Client: The target is a DUF4806 domain-containing protein from Clupeocephala, and the binder is a nanobody, numbered sequentially along the chain. The structures and the outcomes alike are computed: nothing has been measured in a lab, and each effect is called from how a structure prediction model rates the interface.
Target sequence: MGEMAEGRTPASGPATNQGPFPVQLPITNEEDFNEAEALLKTEAVRQKMIARLAMVGGTSSTCMIRRMLAAALTNGLACKFSWAGKAYKHSEAKLPFRDTCLQDCMFVASRQCDRKLTQQTFSDIVKNWLRYAPWRAGGLKKN
Starting nanobody, the first baseline: QVQLQESGGGLVQPGGSLRLSCAASGTNYRMYAMGWYRQAPGKERELVASISSNGYTIYAESVEGRFTISRDNVKNTLYLQMNSLKPEDTAMYYCRDTVRDSWGQGTQVTVSS

The predicted pose of the binder on its target:
Amino acid sequence: MGEMAEGRTPASGPATNQGPFPVQLPITNEEDFNEAEALLKTEAVRQKMIARLAMVGGTSSTCMIRRMLAAALTNGLACKFSWAGKAYKHSEAKLPFRDTCLQDCMFVASRQCDRKLTQQTFSDIVKNWLRYAPWRAGGLKKN
Amino acid sequence: QVQLQESGGGLVQPGGSLRLSCAASGTNYRMYAMGWYRQAPGKERELVASISSNGYTIYAESVEGRFTISRDNVKNTLYLQMNSLKPEDTAMYYCRDTVRDSWGQGTQVTVSS
């Protein structure tokens, strides 16, 4: 235990210095992603993730969102996702990213830096990043 | 399928201690986020404590400082050390595998005055 009363529930929010960060980043596989999603349903964890992602930064919203995605997911895992989860012709079905807690955290974090960012602009950037994951280092089509 | 089996409940006097265990098993089972919940008669089931695979913990305010959640990833066992027990801690305590949304059968904790 850290303090003699170790195990106390964090007050929530990024100002606490309790324990390890709840989700190890980047997430590398589907099992760890499913754990992250389950944890993110807790508001305290959600707020910590938003704060962590907001710290990533970037010179533009597009740059920042791409940096958030790369910080959160390896390219290998990203290859398993599409925005809506629809399979492309002759490929296996994809996991939908649109409905994830992690996607929500990224959008909220991005809005902290760009108050005019729309969901449409955010989703377009994410769709594009997911589409090209197989051709980046560590992706399924690039070794 | 995951199977969860709680143990360690019982009758204890106020101020006493109990340690609950939850043995988790299943084909190729690996323990991820786990939690303890409790339900008193006539009340809704509530979170008591949870712990992630990398050790991040959350406690209900009502048990903060008195209960400690822990895990043994080799034995796939979840623990709850309950100290300074109060009559209001009386409830059926359930282990949950949060990722698979699976529950154990529960173990009764009764704190008698």

Client: Start with CDR1. Should A33Y go into the affinity-maturation round?

Consultant: Yes; it is predicted to boost binding, so A33Y joins the baseline. In the starting design, A33 makes a backbone H-bond to the target's E35 and touches E35 and L39 on a target helix. Y33 keeps all of that and reaches A38 as well. The likely reason is size: a broad aromatic ring covers more of this helix than a methyl group can. The pose also shifts a little, and the binder's E64 now touches the target's A15, so the ring may not be the whole story.

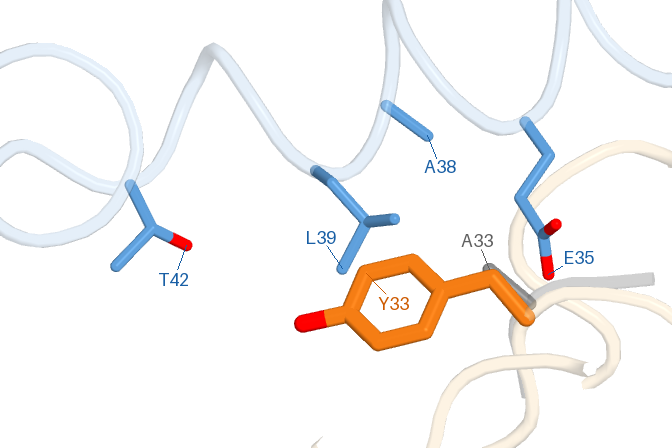
Close-up of A33Y, with the old side chain in gray, the new one in orange and the target's E35, A38, L39 and T42 in blue. The close-ups each come from a single predicted structure, whose polar contacts are dashed; the text counts only contacts that most of the models share.

Client: Now two swaps in CDR2, I58A and Y59W. If the I58A, Y59W variant were made, would it lose grip on the target?

Consultant: No, its grip is predicted to tighten, and both swaps are carried forward. Y59 makes only slight contact with the target's P14 and A15. W59 lies against A15, T16, N17 and Q18, H-bonds to the backbone of A15, and pairs backbone to backbone with T16. Nearby, the binder's T57 gains a similar backbone pairing with Q18. On the other side of the ledger, I58 gives up its contact with T42, A58 makes only faint contact with T16 and N17, and E64 lets go of A15. The larger tryptophan surface probably helps along this strand, but the two swaps come together, so neither can claim the gain alone.

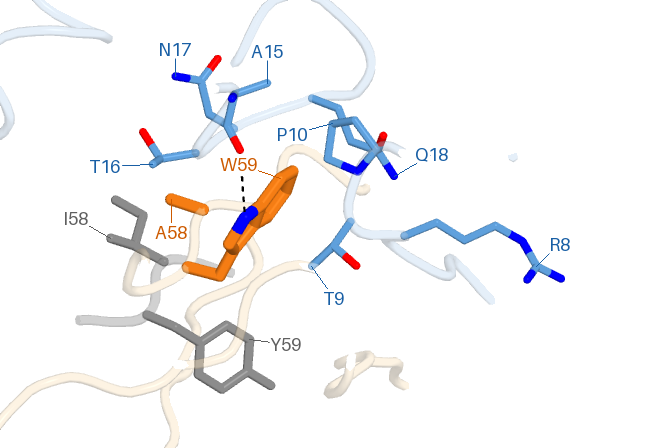
Close-up of I58A and Y59W, with the target's R8, T9, P10, A15, T16, N17 and Q18.

Client: Staying in CDR2, take S53A with G55S. Could you give me your best estimate of whether S53A plus G55S strengthens, weakens or preserves binding to the target?

Consultant: Weakens it, and by a large margin, by this computed estimate; the baseline stands. In the baseline, S53 holds the target's E35 twice, through its backbone and through its side chain, while G55 only grazes Q18, G19 and P20. The model settles on no reliable pose for this variant, so its new contacts can't be read. Alanine has no hydroxyl with which to replace the serine's side-chain H-bond, which may be part of the trouble. The share owed to G55S is unknown.

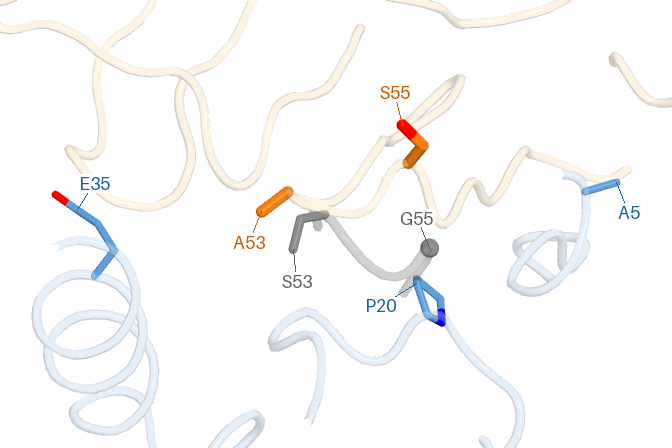
Close-up of S53A and G55S, with the target's A5, P20 and E35.

Client: Next, one swap in CDR1 and one in CDR2: Y32G and W59Y. Should they go into the affinity-maturation round?

Consultant: No; together they are predicted to undermine binding, and the baseline is unchanged. Y32 lies against the target's E31 and E35, while G32 has no side chain and only brushes E35. Y59 drops the H-bond to A15 and the backbone pairing with T16, leaving light contact with P14, A15 and T16. The pose moves too, and Y33 loses its backbone H-bond to E35. Less aromatic surface at both positions is a plausible cause, but this variant can't say which swap matters more.

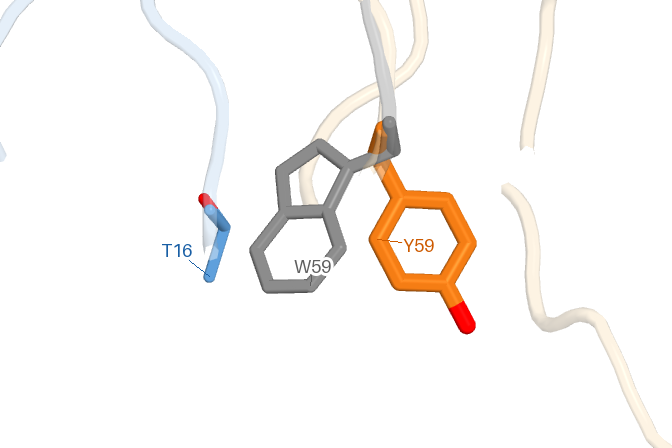
Close-up of W59Y, with the old binder laid onto the new pose and the target's T16 drawn.

Client: Consider S52A in CDR2 with T98L in CDR3. If the S52A, T98L variant were made, would it lose grip on the target?

Consultant: No, its grip is predicted to tighten, and both swaps enter the baseline. The listed contacts hardly explain it: residue 52 touches the target's L39 before and after, and residue 98 stays at the edge of A38. Trading two polar side chains for nonpolar ones near a leucine and an alanine may suit the spot better. The pose also shifts, and the swaps aren't separated, so the credit stays shared.

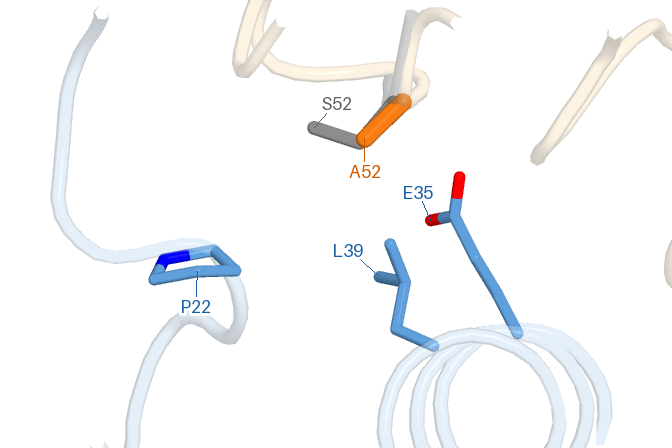
Close-up of S52A, with the target's P22, E35 and L39.

Client: Back to CDR1. Could you give me your best estimate of whether Y33A strengthens, weakens or preserves binding to the target?

Consultant: Weakens it, by this modelled estimate, so Y33 stays. A33 keeps the backbone H-bond to the target's E35 and its contact with E35 and L39, but loses A38. Some contacts appear elsewhere: N54 H-bonds to the backbone of P20 and touches P22, and Y56 touches Q18. They don't seem to make up for the lost ring. As a single swap, this points to the tyrosine side chain itself as useful.

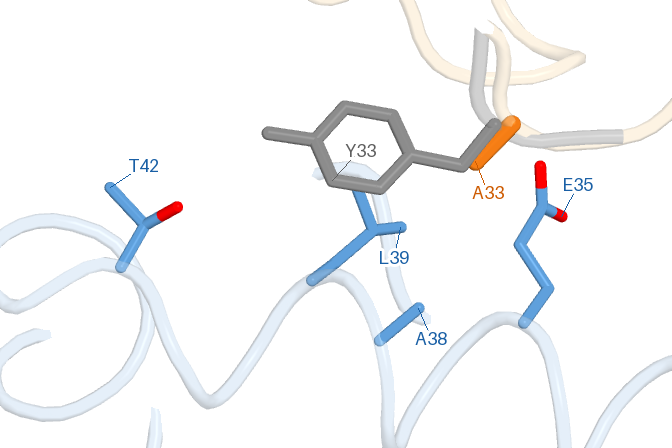
Close-up of Y33A, with the target's E35, A38, L39 and T42.

Client: Position 52 again, with a bigger nonpolar side chain. Should A52L go into the affinity-maturation round?

Consultant: No; it is predicted to undermine binding badly, and A52 remains. A52 sits against the target's L39. With L52 the model finds no pose it trusts, so there are no contacts to compare. Leucine is just as greasy as the site would seem to like, so bulk is the likelier problem: there may be room here for only a small residue.

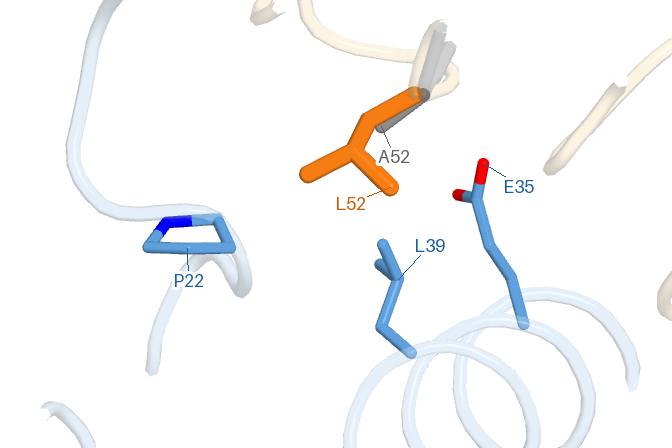
Close-up of A52L, with the variant laid onto the earlier design's pose and the target's P22, E35 and L39 drawn.

Client: Position 33 once more. If the Y33V variant were made, would it lose grip on the target?

Consultant: Yes, its grip is predicted to loosen, and the baseline keeps Y33. V33 retains the backbone H-bond to the target's E35 and the contact with E35 and L39, yet it misses A38, just as alanine does. Y32 also loses its H-bond to E31, while N54 picks up P22. Valine is nonpolar but much smaller than tyrosine, so greasiness alone doesn't seem to be enough.

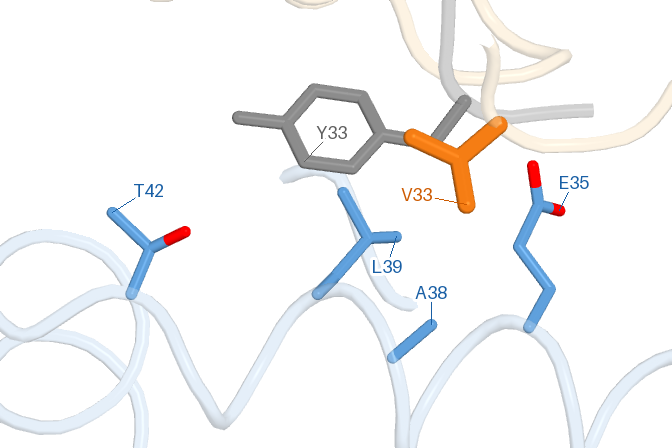
Close-up of Y33V, with the target's E35, A38, L39 and T42.

Client: Now Y32K in CDR1 with N54W in CDR2. Could you give me your best estimate of whether Y32K plus N54W strengthens, weakens or preserves binding to the target?

Consultant: Weakens it, and heavily, by this predicted estimate; neither swap is kept. Locally, both look attractive. K32 forms salt bridges with the target's E31 and D32, and W54 spreads over P22, V23, Q24, E35 and L39, where N54 had touched P20 and H-bonded to the backbone of F21. But the pose shifts, and the backbone pairings of T57 with Q18 and W59 with T16 both vanish. Losing that strand contact probably costs more than the new charge and bulk bring in.

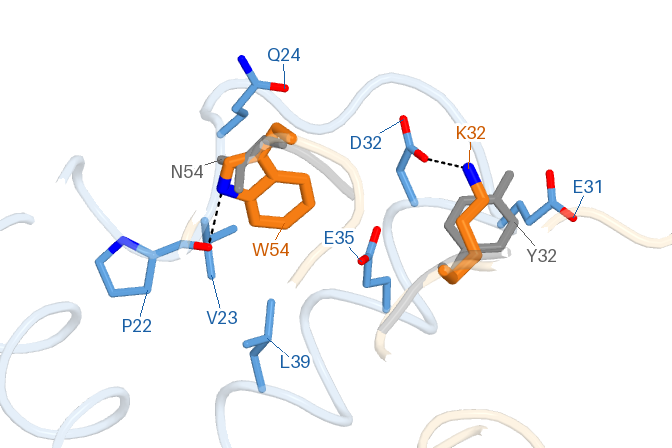
Close-up of Y32K and N54W, with the old binder laid onto the new pose and the target's P22, V23, Q24, E31, D32, E35 and L39 drawn.

Client: Another pair, W59Y in CDR2 and V99Y in CDR3. Should they go into the affinity-maturation round?

Consultant: No; the pair is predicted to undermine binding severely, and the baseline holds. W59 pairs with the target's T16 and covers T16, N17 and Q18; Y59 has no lasting contact at all. T57 loses its pairing with Q18, and Y56 loses N17. Residue 99 touches N34 and E35 either way. The visible damage is therefore around position 59, though V99Y could still have helped to shift the pose.

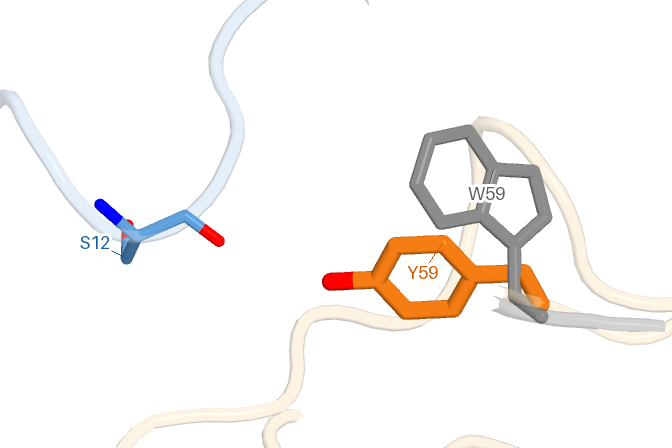
Close-up of W59Y, with the old binder laid onto the new pose and the target's S12 drawn.

Client: Take Y32G by itself. If the Y32G variant were made, would it lose grip on the target?

Consultant: No, its grip is predicted to stay about the same; with no gain, Y32 remains in the baseline. Y32 H-bonds to the target's E31 and lies against E31 and E35, whereas G32 barely reaches E35. In exchange, the binder's R30 forms a salt bridge with E31, and that opposite-charge contact may offset the loss. It also suggests that W59Y did most of the harm when it was paired with Y32G earlier, although the baseline has changed since then.

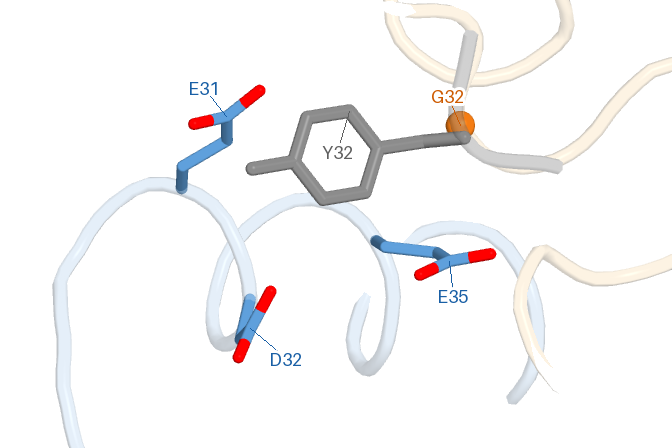
Close-up of Y32G, with the target's E31, D32 and E35.

Client: In CDR3, could you give me your best estimate of whether L98D strengthens, weakens or preserves binding to the target?

Consultant: Weakens it, by this computed estimate, so L98 stays. The contacts don't show why: both L98 and D98 only skim the target's A38. One possible reason is charge, since aspartate puts a negative group near a helix that already carries E31, D32 and E35.

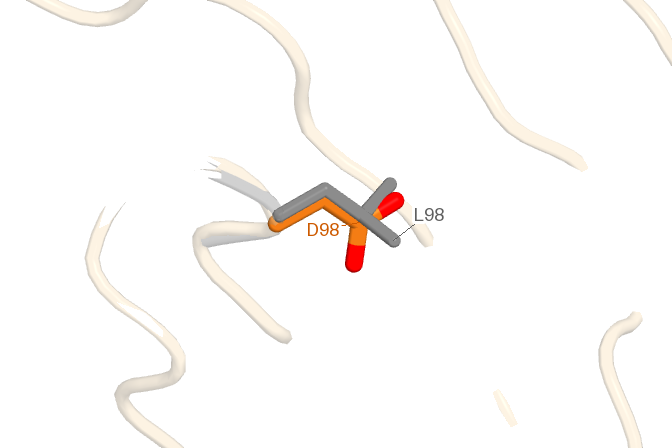
Close-up of L98D, where no target residue is close enough to be drawn.

Client: Position 98 again, with a CDR2 swap: Y56S and L98F. Should they go into the affinity-maturation round?

Consultant: No; together they are predicted to undermine binding by a wide margin, and neither is adopted. Y56 rests on the target's N17, P22 and V45, and L98 sits near A38. The model gives no dependable pose for the variant, so its contacts are unknown. Serine is far too small to cover what the tyrosine covers, which is a reasonable suspicion, but the effect of L98F can't be separated out.

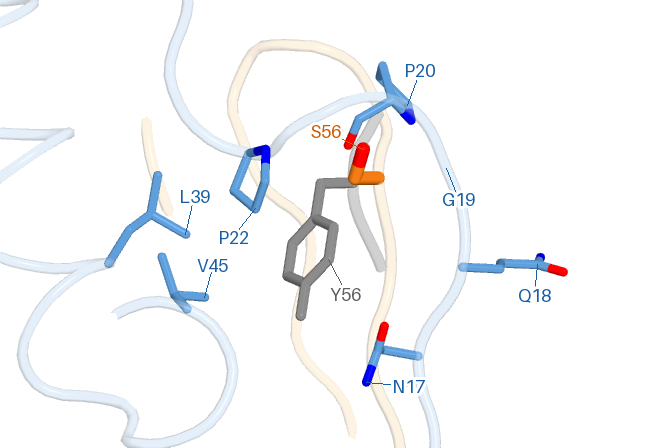
Close-up of Y56S, with the variant laid onto the earlier design's pose and the target's N17, Q18, G19, P20, P22, L39 and V45 drawn.

Client: Now Y33N with S53L. If the Y33N, S53L variant were made, would it lose grip on the target?

Consultant: Yes, its grip is predicted to loosen greatly, and the baseline is untouched. Y33 covers the target's E35, A38 and L39, and S53 H-bonds to E35 through both backbone and side chain. No trustworthy pose emerges for the variant. Asparagine lacks the aromatic ring, and leucine can't H-bond through its side chain, so either swap could be to blame.

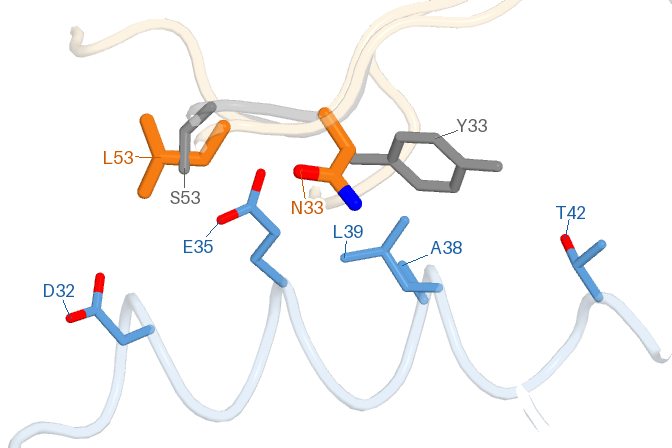
Close-up of Y33N and S53L, with the variant laid onto the earlier design's pose and the target's D32, E35, A38, L39 and T42 drawn.

Client: Two neighbours in CDR1, Y32W and Y33G. Could you give me your best estimate of whether Y32W plus Y33G strengthens, weakens or preserves binding to the target?

Consultant: Weakens it, and strongly, by this modelled estimate; both tyrosines stay. W32 finds no stable contact where Y32 had held the target's E31 and E35. G33 only brushes E35, losing the backbone H-bond as well as the contact with A38 and L39. The pose shifts too. Removing the side chain at 33 fits the losses seen with alanine and valine there, but Y32W may add to the damage.

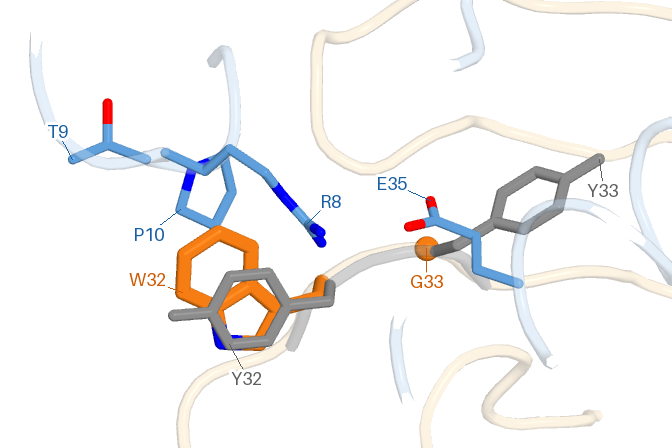
Close-up of Y32W and Y33G, with the old binder laid onto the new pose and the target's R8, T9, P10 and E35 drawn.

Client: And in CDR2, N54W with A58Y. Should they go into the affinity-maturation round?

Consultant: No; the pair is predicted to undermine binding heavily, so the baseline stands. W54 moves onto the target's P22 and Q24, giving up P20 and the H-bond to the backbone of F21. Y58 holds nothing, where A58 had touched N17. Elsewhere, Y32 loses its H-bond to E31, Y56 loses N17, and T57 loses its pairing with Q18. Two bulky side chains may simply not fit without pushing the loop off the strand.

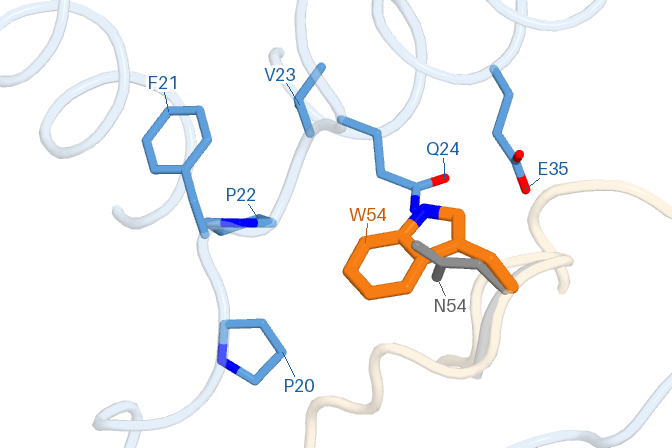
Close-up of N54W, with the old binder laid onto the new pose and the target's P20, F21, P22, V23, Q24 and E35 drawn.

Client: Which design is best overall, then?

Consultant: The baseline as it stands after S52A and T98L, which also carries A33Y, I58A and Y59W. It is predicted to bind far better than the starting design, with a confidently modelled interface.
Final design: QVQLQESGGGLVQPGGSLRLSCAASGTNYRMYYMGWYRQAPGKERELVASIASNGYTAWAESVEGRFTISRDNVKNTLYLQMNSLKPEDTAMYYCRDLVRDSWGQGTQVTVSS

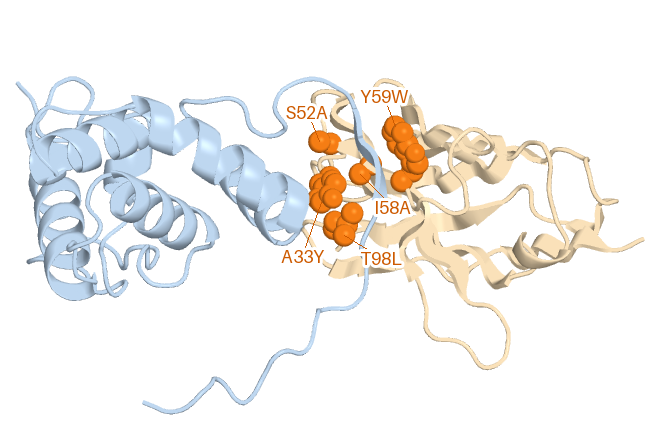
The whole final complex, with the target in pale blue, the binder in pale orange and the side chains that differ from the start as orange spheres.

Client: What does this target want from a binder?

Consultant: The predictions favor two anchors. On the target's helix, around E31, E35, A38 and L39, position 33 wants a tyrosine: alanine and valine both fall short alone, even with the backbone H-bond to E35 intact. Position 52 wants something small, since leucine there is predicted to be very costly. S53 is best left as serine to H-bond with E35, though both swaps tried there came with partners. Position 32 is more forgiving: glycine alone changes little.

On the strand from A15 to Q18, position 59 favors tryptophan, with T57 pairing alongside; both variants that return it to tyrosine lose, though never as a lone swap. Keep Y56 for N17, P22 and V45, and keep N54 and a small A58, with the caution that these too were tested only in pairs. At position 98, leucine is favored over aspartate.

Avoid bulk in the tight spots, added negative charge near the acidic helix, and any swap that wins a local contact by dragging the loop away from the strand.